# Side-chain chemistry of a minibinder against a bacterial gamma-glutamylcyclotransferase

A helix that exposes both hydrocarbon and charge poses a double problem: a binder must cover the nonpolar side chains without leaving nearby polar groups stranded. The gamma-glutamylcyclotransferase of a Gammaproteobacteria bacterium presented such a site to an 82-residue helical minibinder. All structures and binding effects described here were predicted by computation, not measured at the bench.

Target sequence: MSKLLYFAYGSNMSMPRLTSRVPSARAITSAKLVGHNFTFHKISITGSGKCHIACTNNPDDIVWGIVFEILAIEKILLDEKEDLGRGYNVKQVSVSGKNGEIISAFTYYGLVLESSLKPFIWYKEHVLRGAEEHDLPPDYIKVIQAFKSIPDPDKKIHEHELSIYRQQIKRLA

Starting binder: QSEEEELKKYIEAMLIVQVLEFIDKVKRKNNLSEEEREEMEERLEKILDRYMPKFKELDYDNEEAIRELLRQFLEEMKEVVQ

Predicted structure:
């Protein structure tokens, strides 16, 4: 079956989270997207901020992420989760892989932005866990960590969202 | 042959997972009555019952047909929960 390459830079970098949505997903390489800036300014229905990349055309602006391979028939599952056409839209980008190779992949970018938004703590945790899981540069992880986050007023959603990591921690302890 | 059968089983399992995820979305919606939630869940299950035979009859060499039927399935699911 046909495959597509997907550049993930947000919460979908977490393999436990991504494979629950797109079971075929397989990590190919960490990668950087030059000329783009990372923020949490995309609006959500809860009023929290979600990940976004803005094209700046400044070569010093770099977004790190992961190139995943997925079955082409499953792209529509991602489109549904990203609320394609309303929450996010899709574009093709060129990213530089671990070995300097240039990879063409699709990625999502936010349609409605608000610069005052803050992500929920659990949402930012998905981004951080994914970044750490794939060994993204420590200085880049520090940039993500420095964004302020806010508690989700719905404590049950918070616990539910992070429950996918709790069993791994319990086993290691 | 055998690869086609495995793809069929994978797609059918994926449809079930999608229904379960939409049911979970319904269970987490705010401001639904018990009756409204049960009605939405029943509608989601009926969609699966209608689409499963359509997927079983597909030509699995035709990726475009698979994508189009999946798109239709997801659109119906979305209409239930909107």
């Amino acid at each position: 079956m046909s495959k597509l390459l997907y550049f993930a830079y947000g919460s979908n970098m977490s393999m436990p989270r991504l494979t629950s949505r797109v079971p075929s997903a397989r990590a190919i390489t960490s990668a950087k997207l030059v000329g783009h800036n990372f923020t949490f300014h995309k609006i959500s229905i809860t009023g929290s901020g979600k990940c976004h990349i803005a094209c700046t055309n400044n070569p010093d602006d770099i977004v790190w992420g992961i190139v995943f391979e997925i079955l082409a028939i499953e792209k529509i599952l991602l489109d549904e989760k990203e609320d394609l056409g309303r929450g996010y839209n899709v574009k093709q980008v060129s990213v530089s892989g671990k070995n300097g190779e240039i990879i063409s992949a699709f990625t999502y970018y936010g349609l409605v932005l608000e610069s005052s938004l803050k992500p929920f703590i659990w949402y930012k945790e998905h981004v951080l866990r994914g970044a750490e899981e794939h060994d993204l540069p420590p200085d880049y992880i520090k940039v993500i960590q420095a964004f302020k986050s806010i508690p989700d007023p719905d404590k049950k959603i918070h616990e539910h969202e992070l429950s996918i990591y709790r069993q791994q921690i319990k086993r290691l302890a | 042959q055998s690869e086609e059968e495995e793809l069929k089983k994978y797609i059918e399992a994926m449809l079930i997972v999608q229904v379960l995820e939409f049911i979970d979305k319904v269970k987490r919606k705010n401001n639904l009555s018990e009756e409204e939630r049960e009605e939405m869940e029943e509608r989601l299950e009926k969609i699966l019952d209608r689409y499963m035979p359509k997927f079983k009859e597909l030509d699995y060499d035709n990726e475009e047909a698979i994508r189009e039927l999946l798109r239709q399935f997801l659109e119906e699911m979305k209409e239930v929960v909107q």

The binder's first and third helices lay against the target's Ile73, Ile76 and Leu77, a patch bordered by its Glu74, Glu80 and Lys81 and by its N-terminus. A script mutated the binder, building each design on the best so far, called the incumbent.

## The first helix and the target's N-terminus

Design 1 combined Tyr10→Ile and Glu63→Asn. The tyrosine had touched the target's Pro23 and Leu71 and hydrogen-bonded to its Glu74, while the glutamate had contacted Met1 and hydrogen-bonded to Ser2. Predicted binding was weaker than the incumbent's. No reliable placement emerged, and either loss of hydrogen bonding could have been responsible.

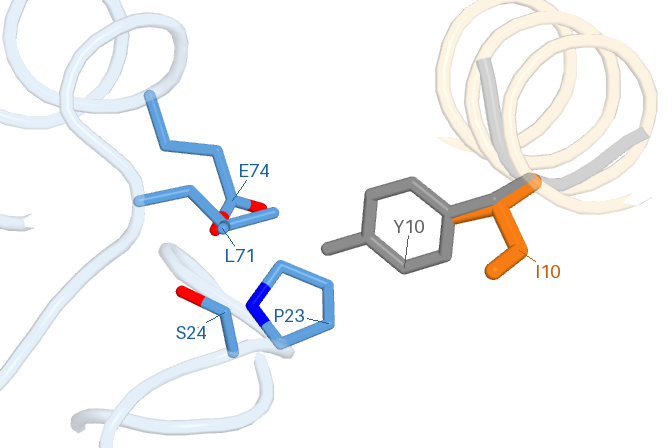
Tyr10→Ile overlaid on the earlier pose, with the old side chain gray, the new one orange and target Pro23, Ser24, Leu71 and Glu74 blue. Each close-up shows one of several predicted models, with close polar atoms joined by dashes; the text counts only contacts that most of the models share.

Design 2 carried Gln18→Thr, replacing a side chain that rested on the target's Leu77. The complex was likely no different in strength from the incumbent's. Threonine only grazed Leu77, and the binder's Tyr10 lost the target's Leu71 and Glu74, suggesting that those contacts contributed little. The mutation was not kept.

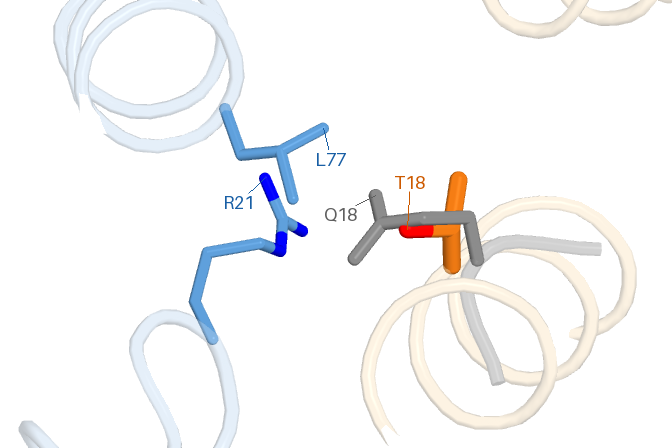
Gln18→Thr with target Arg21 and Leu77.

Design 3 introduced Tyr10→Asn, Met14→Leu and Glu63→Trp. Besides the two positions altered in design 1, it changed a methionine that lay across the target's Glu74 and Leu77. The combination reduced predicted binding. The binder could not be positioned with confidence, and the three effects were inseparable.

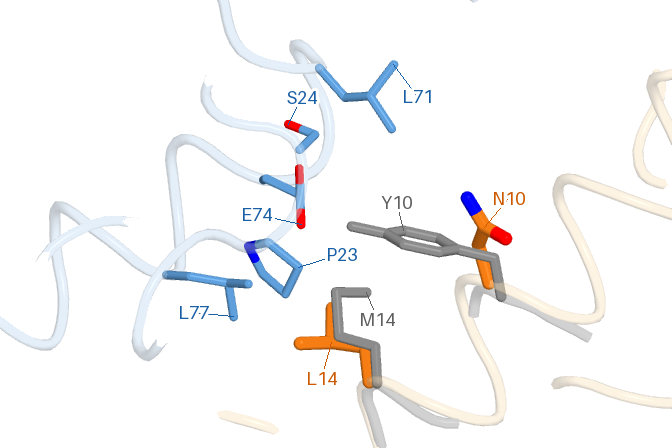
Tyr10→Asn and Met14→Leu overlaid on the earlier pose, with target Pro23, Ser24, Leu71, Glu74 and Leu77.

## The flank around the target's Glu80 and Lys81

Design 4 carried Gln18→Phe, Glu21→Lys and Arg67→Lys. The original residues had, respectively, touched the target's Leu77, formed a salt bridge with its Lys81 and leaned on its Ile73. Set against the incumbent, the variant was a weaker binder in the model. Its pose was uncertain, but placing one lysine opposite another plausibly turned attraction into repulsion.

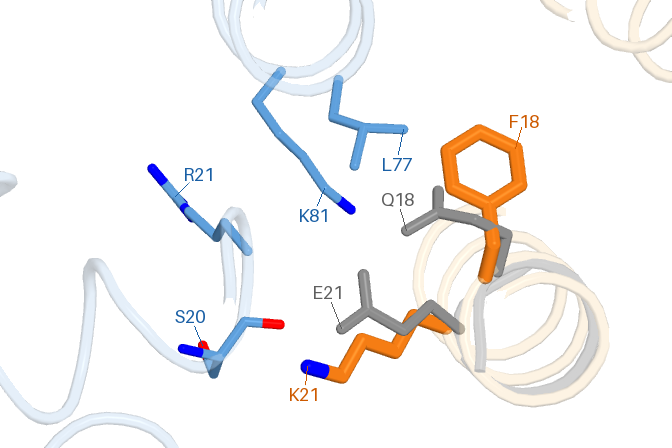
Glu21→Lys and Gln18→Phe overlaid on the earlier pose, with target Ser20, Arg21, Leu77 and Lys81.

Design 5 paired Glu21→His with Lys78→Arg, altering the salt-bridge partners of the target's Lys81 and Glu80, respectively. It was predicted to bind about as well as the incumbent, which stayed. Histidine hydrogen-bonded to Lys81, arginine preserved the bridge to Glu80, and the binder's Lys25 also paired with Glu80. The flank apparently accepted more than one polar arrangement.

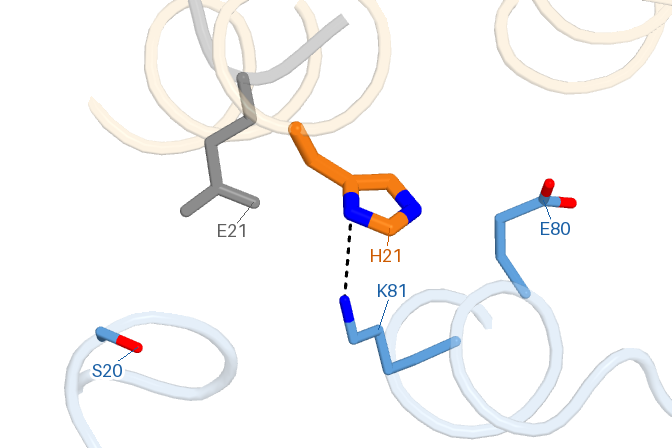
Glu21→His with target Ser20, Glu80 and Lys81.

Design 6 combined Val17→Ser with Glu21→His. The valine had made no lasting target contact, and the glutamate had paired with the target's Lys81. Predicted binding was stronger, and this design became the incumbent. Ser17 hydrogen-bonded to the backbone of the target's Ser20, whereas His21 only brushed Glu80. The binder's Lys25 gained a bridge to Glu80 and its Glu63 reached Ile73, while its Tyr10 released Glu74. Since His21 had brought no gain in design 5, the serine was the likelier cause.

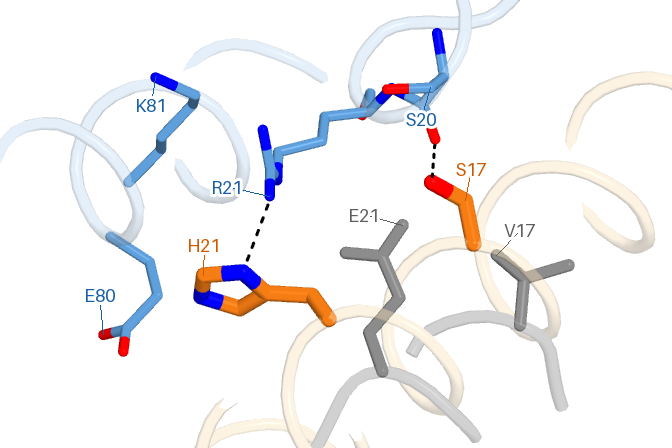
Glu21→His and Val17→Ser with target Ser20, Arg21, Glu80 and Lys81.

Design 7 introduced Phe22→Tyr, Arg28→Glu and Arg71→Leu. The phenylalanine had rested against the target's Glu80, Arg28 had grazed its Ile157, and Arg71 had lain on its Ile76. The complex was likely far looser than the incumbent's. Tyr22 hydrogen-bonded to Glu80 and Leu71 of the binder still covered Ile76, but Glu28 sat near the target's Glu161. Repulsion between these acids was one plausible cause, although the binder's Glu63 and Leu70 also lost Ile73.

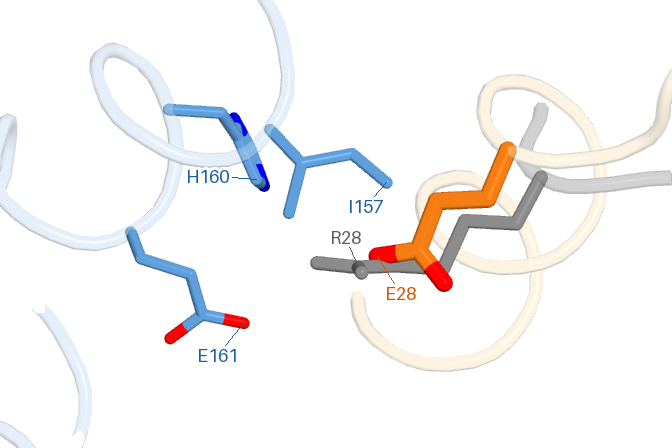
Arg28→Glu with target Ile157, His160 and Glu161.

## The nonpolar patch and the adjoining loops

Design 8 carried Ile11→Phe, Glu63→Arg and Leu74→Phe. The isoleucine had touched the target's Ile73, the glutamate its Met1, Ser2 and Ile73, and the leucine its Ile76 and Leu77. Together the mutations sharply reduced predicted binding. No dependable pose was found; the rings may have crowded the patch, and arginine could not accept hydrogen bonds as glutamate had.

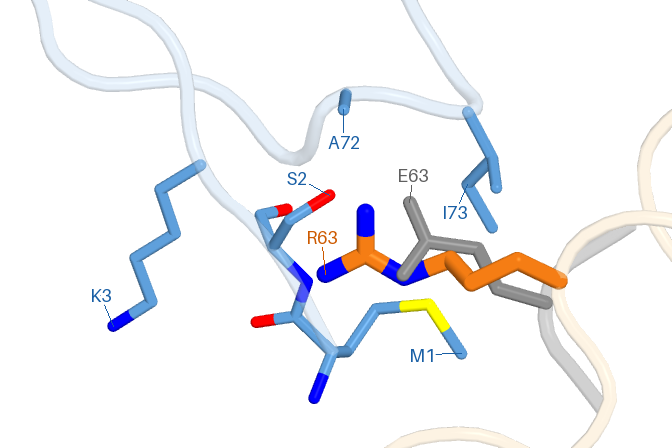
Glu63→Arg overlaid on the earlier pose, with target Met1, Ser2, Lys3, Ala72 and Ile73.

Design 9 made only Ser17→Ala, removing the hydroxyl that bonded to the backbone of the target's Ser20. The variant was a weaker predicted binder than the incumbent. Alanine scarcely reached Ser20. As neither alanine nor valine can offer a side-chain hydrogen bond, this supported the hydroxyl as the source of design 6's gain.

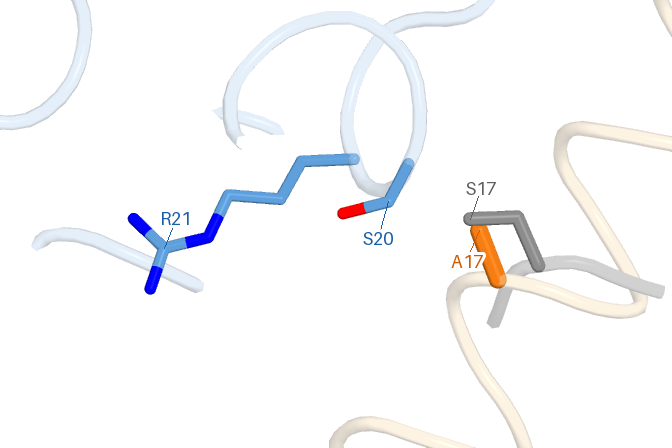
Ser17→Ala with target Ser20 and Arg21.

Design 10 combined Tyr60→Val, at a loop position skimming the target's Met1, with Leu70→Val, at a third-helix position resting on its Ile73. It was expected to bind far worse than the incumbent. The binding mode was unresolved. Valine is shorter than leucine and less suited to helices, so coverage of Ile73 may have suffered, though the loop mutation could also have mattered.

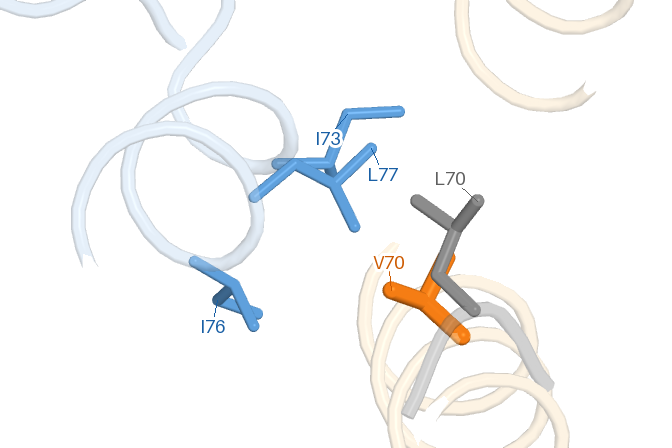
Leu70→Val with target Ile73, Ile76 and Leu77.

Design 11 changed two residues that touched the target's Ile73, through Ile11→Val and Ile66→Met. Computed binding was weaker than the incumbent's. Met66 still reached Ile73, but Val11 had no persistent contact. The binder's Met14 lost the target's Pro23 and Glu74, while its Tyr10 regained Glu74 and left Ser24. The shorter side chain may have loosened the first helix's fit.

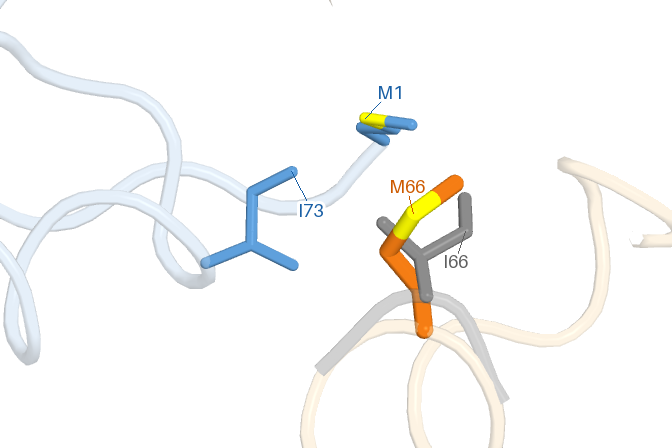
Ile66→Met with target Met1 and Ile73.

## The two edges of the patch

Design 12 carried Phe22→Ile and Glu63→Gln, changing the ring against the target's Glu80 and the acid bonded to its Ser2. The complex was likely much looser than the incumbent's. It had no trustworthy geometry. Glutamine preserved length but not charge, and isoleucine lacked the flat ring; either difference might have counted.

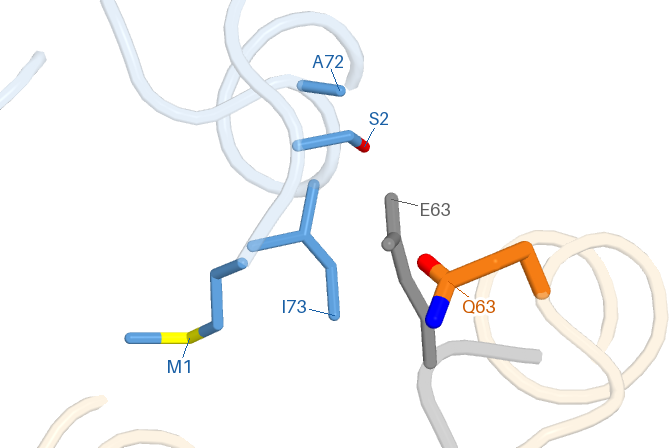
Glu63→Gln with target Met1, Ser2, Ala72 and Ile73.

Design 13 paired Glu63→Asp with Leu70→Met. Both original residues had touched the target's Ile73, and the glutamate had also held its Met1 and Ser2. The pair greatly reduced predicted binding. The placement was again uncertain. Aspartate kept the charge but may have fallen short of Ser2, although methionine could also have disturbed the packing.

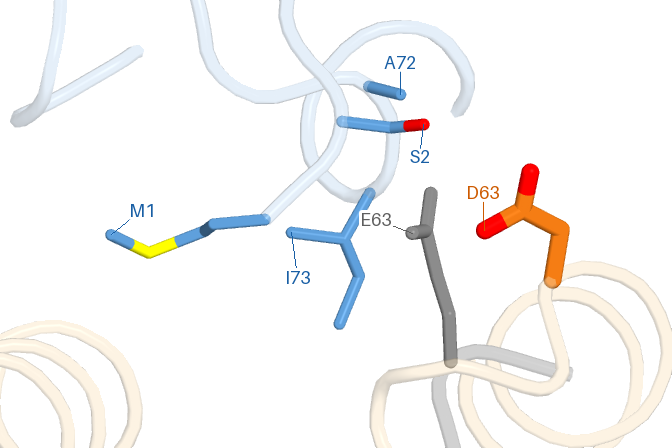
Glu63→Asp with target Met1, Ser2, Ala72 and Ile73.

Design 14 made the single mutation Phe22→Met opposite the target's Glu80. Set against the incumbent, it was a far weaker binder in the model. No convincing pose remained, a large effect that the contact with Glu80 hardly explained. Tyrosine and isoleucine had also appeared here in poorly performing designs, so the exact shape of phenylalanine may have mattered, perhaps within the binder's own fold.

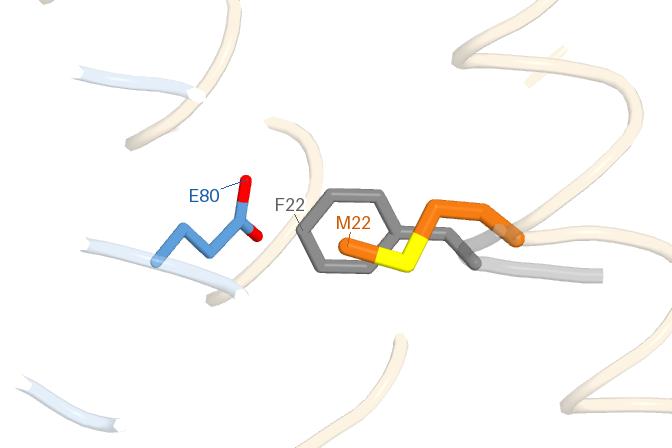
Phe22→Met with target Glu80.

Design 15 combined Lys8→Arg, Gln18→Thr and Arg71→Tyr. The lysine had no stable target contact, the glutamine touched the target's Leu77, and the arginine lay on its Ile76. The variant was predicted to bind far better and became the incumbent. Arg8 remained unengaged, Thr18 touched Leu77 and Tyr71 rested on Ile76, which also gained the binder's Arg67 and lost its Leu74. Threonine alone had been neutral earlier, making a broad ring over Ile76 an attractive explanation, but the tyrosine was never tested separately.

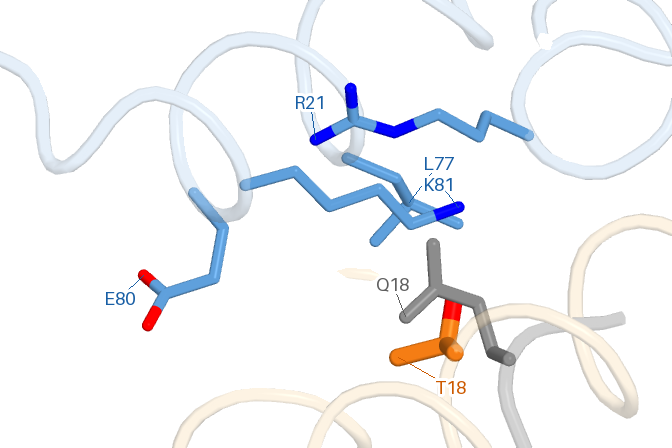
Gln18→Thr with target Arg21, Leu77, Glu80 and Lys81.

## The target's N-terminus and the loop around its Pro23

Design 16 made only Glu63→Pro, replacing the residue that touched the target's Met1 and Ile73 and hydrogen-bonded to its Ser2. Predicted binding was far weaker than the incumbent's. Proline retained only Met1. Losing the bonds to Ser2 was a likely cause, consistent with every other replacement here, though proline may also have distorted the helix.

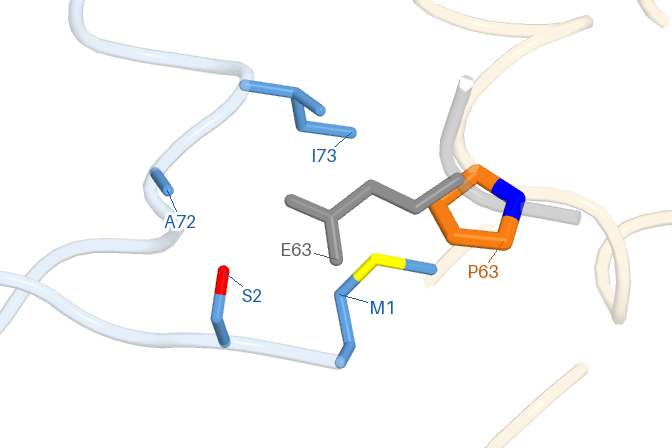
Glu63→Pro with target Met1, Ser2, Ala72 and Ile73.

Design 17 carried Glu6→Gln at a first-helix position with no sustained target contact. The complex was likely no different in strength, and the incumbent stayed. Glutamine also found no partner, and the binder's Tyr10 lost the target's Leu71 without evident cost.

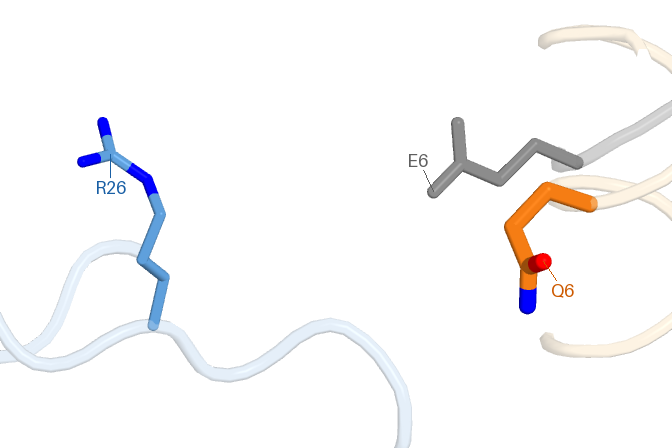
Glu6→Gln with target Arg26.

Design 18 made Tyr10→Ile alone, replacing a ring that now touched the target's Pro23, Ser24 and Leu71. The mutation boosted predicted binding and was kept. Isoleucine retained Pro23 and Ser24. On the binder's third helix, Ile66 moved from the target's Ile73 to Met1, Arg67 moved from Ile76 to Ile73, and Leu74 regained Ile76. A compact side chain may have let both helices settle better. In hindsight, Asn63 was the likelier liability in design 1, although the background had since changed.

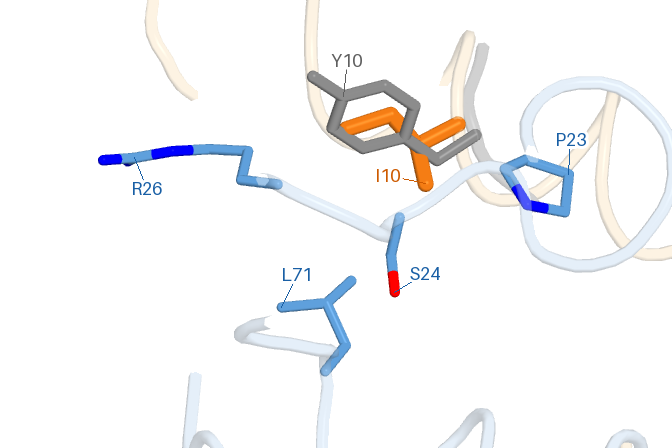
Tyr10→Ile with target Pro23, Ser24, Arg26 and Leu71.

## What the target favored

Design 18 was the best overall, with a confidently modelled interface and far stronger predicted binding than the starting binder. It carried Lys8→Arg, Tyr10→Ile, Val17→Ser, Gln18→Thr, Glu21→His and Arg71→Tyr.

Final binder: QSEEEELRKIIEAMLISTVLHFIDKVKRKNNLSEEEREEMEERLEKILDRYMPKFKELDYDNEEAIRELLYQFLEEMKEVVQ

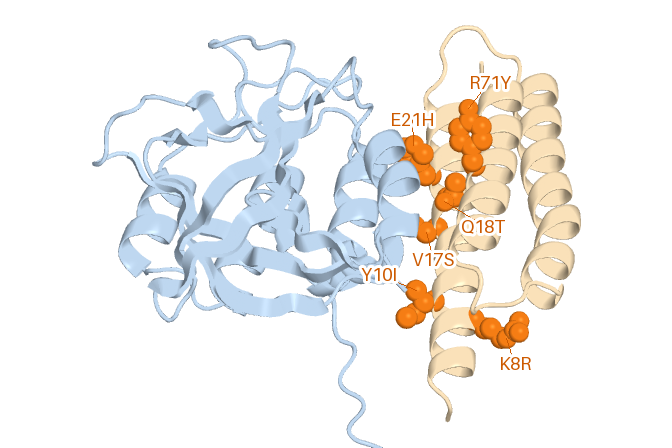
The final complex, with the target pale blue, the binder pale orange and side chains that differ from the start as orange spheres.

The predictions favored nonpolar cover for the target's Ile73, Ile76 and Leu77, supplied mainly by the binder's Ile11, Met14, Leu70, Tyr71 and Leu74. Against the target's Pro23 and Ser24, they preferred isoleucine to tyrosine at binder position 10.

Around that core, they favored precisely placed polar groups. The binder's Ser17 finally hydrogen-bonded to the backbone of the target's Ser20 and Arg21 and to its Lys81, and the binder's Glu63 held Ser2. The target's Glu80 was met by the binder's Phe22 and by positive charges at positions 25 and 78.

The clearest things to avoid were methionine at binder position 22, proline at 63 and loss of the hydroxyl at 17. On the less certain evidence of combined mutations, the predictions also disfavored other replacements of Phe22 or Glu63, shorter or bulkier aliphatic-site replacements at 11, 70 and 74, and like charges facing the target's Lys81 or Glu161.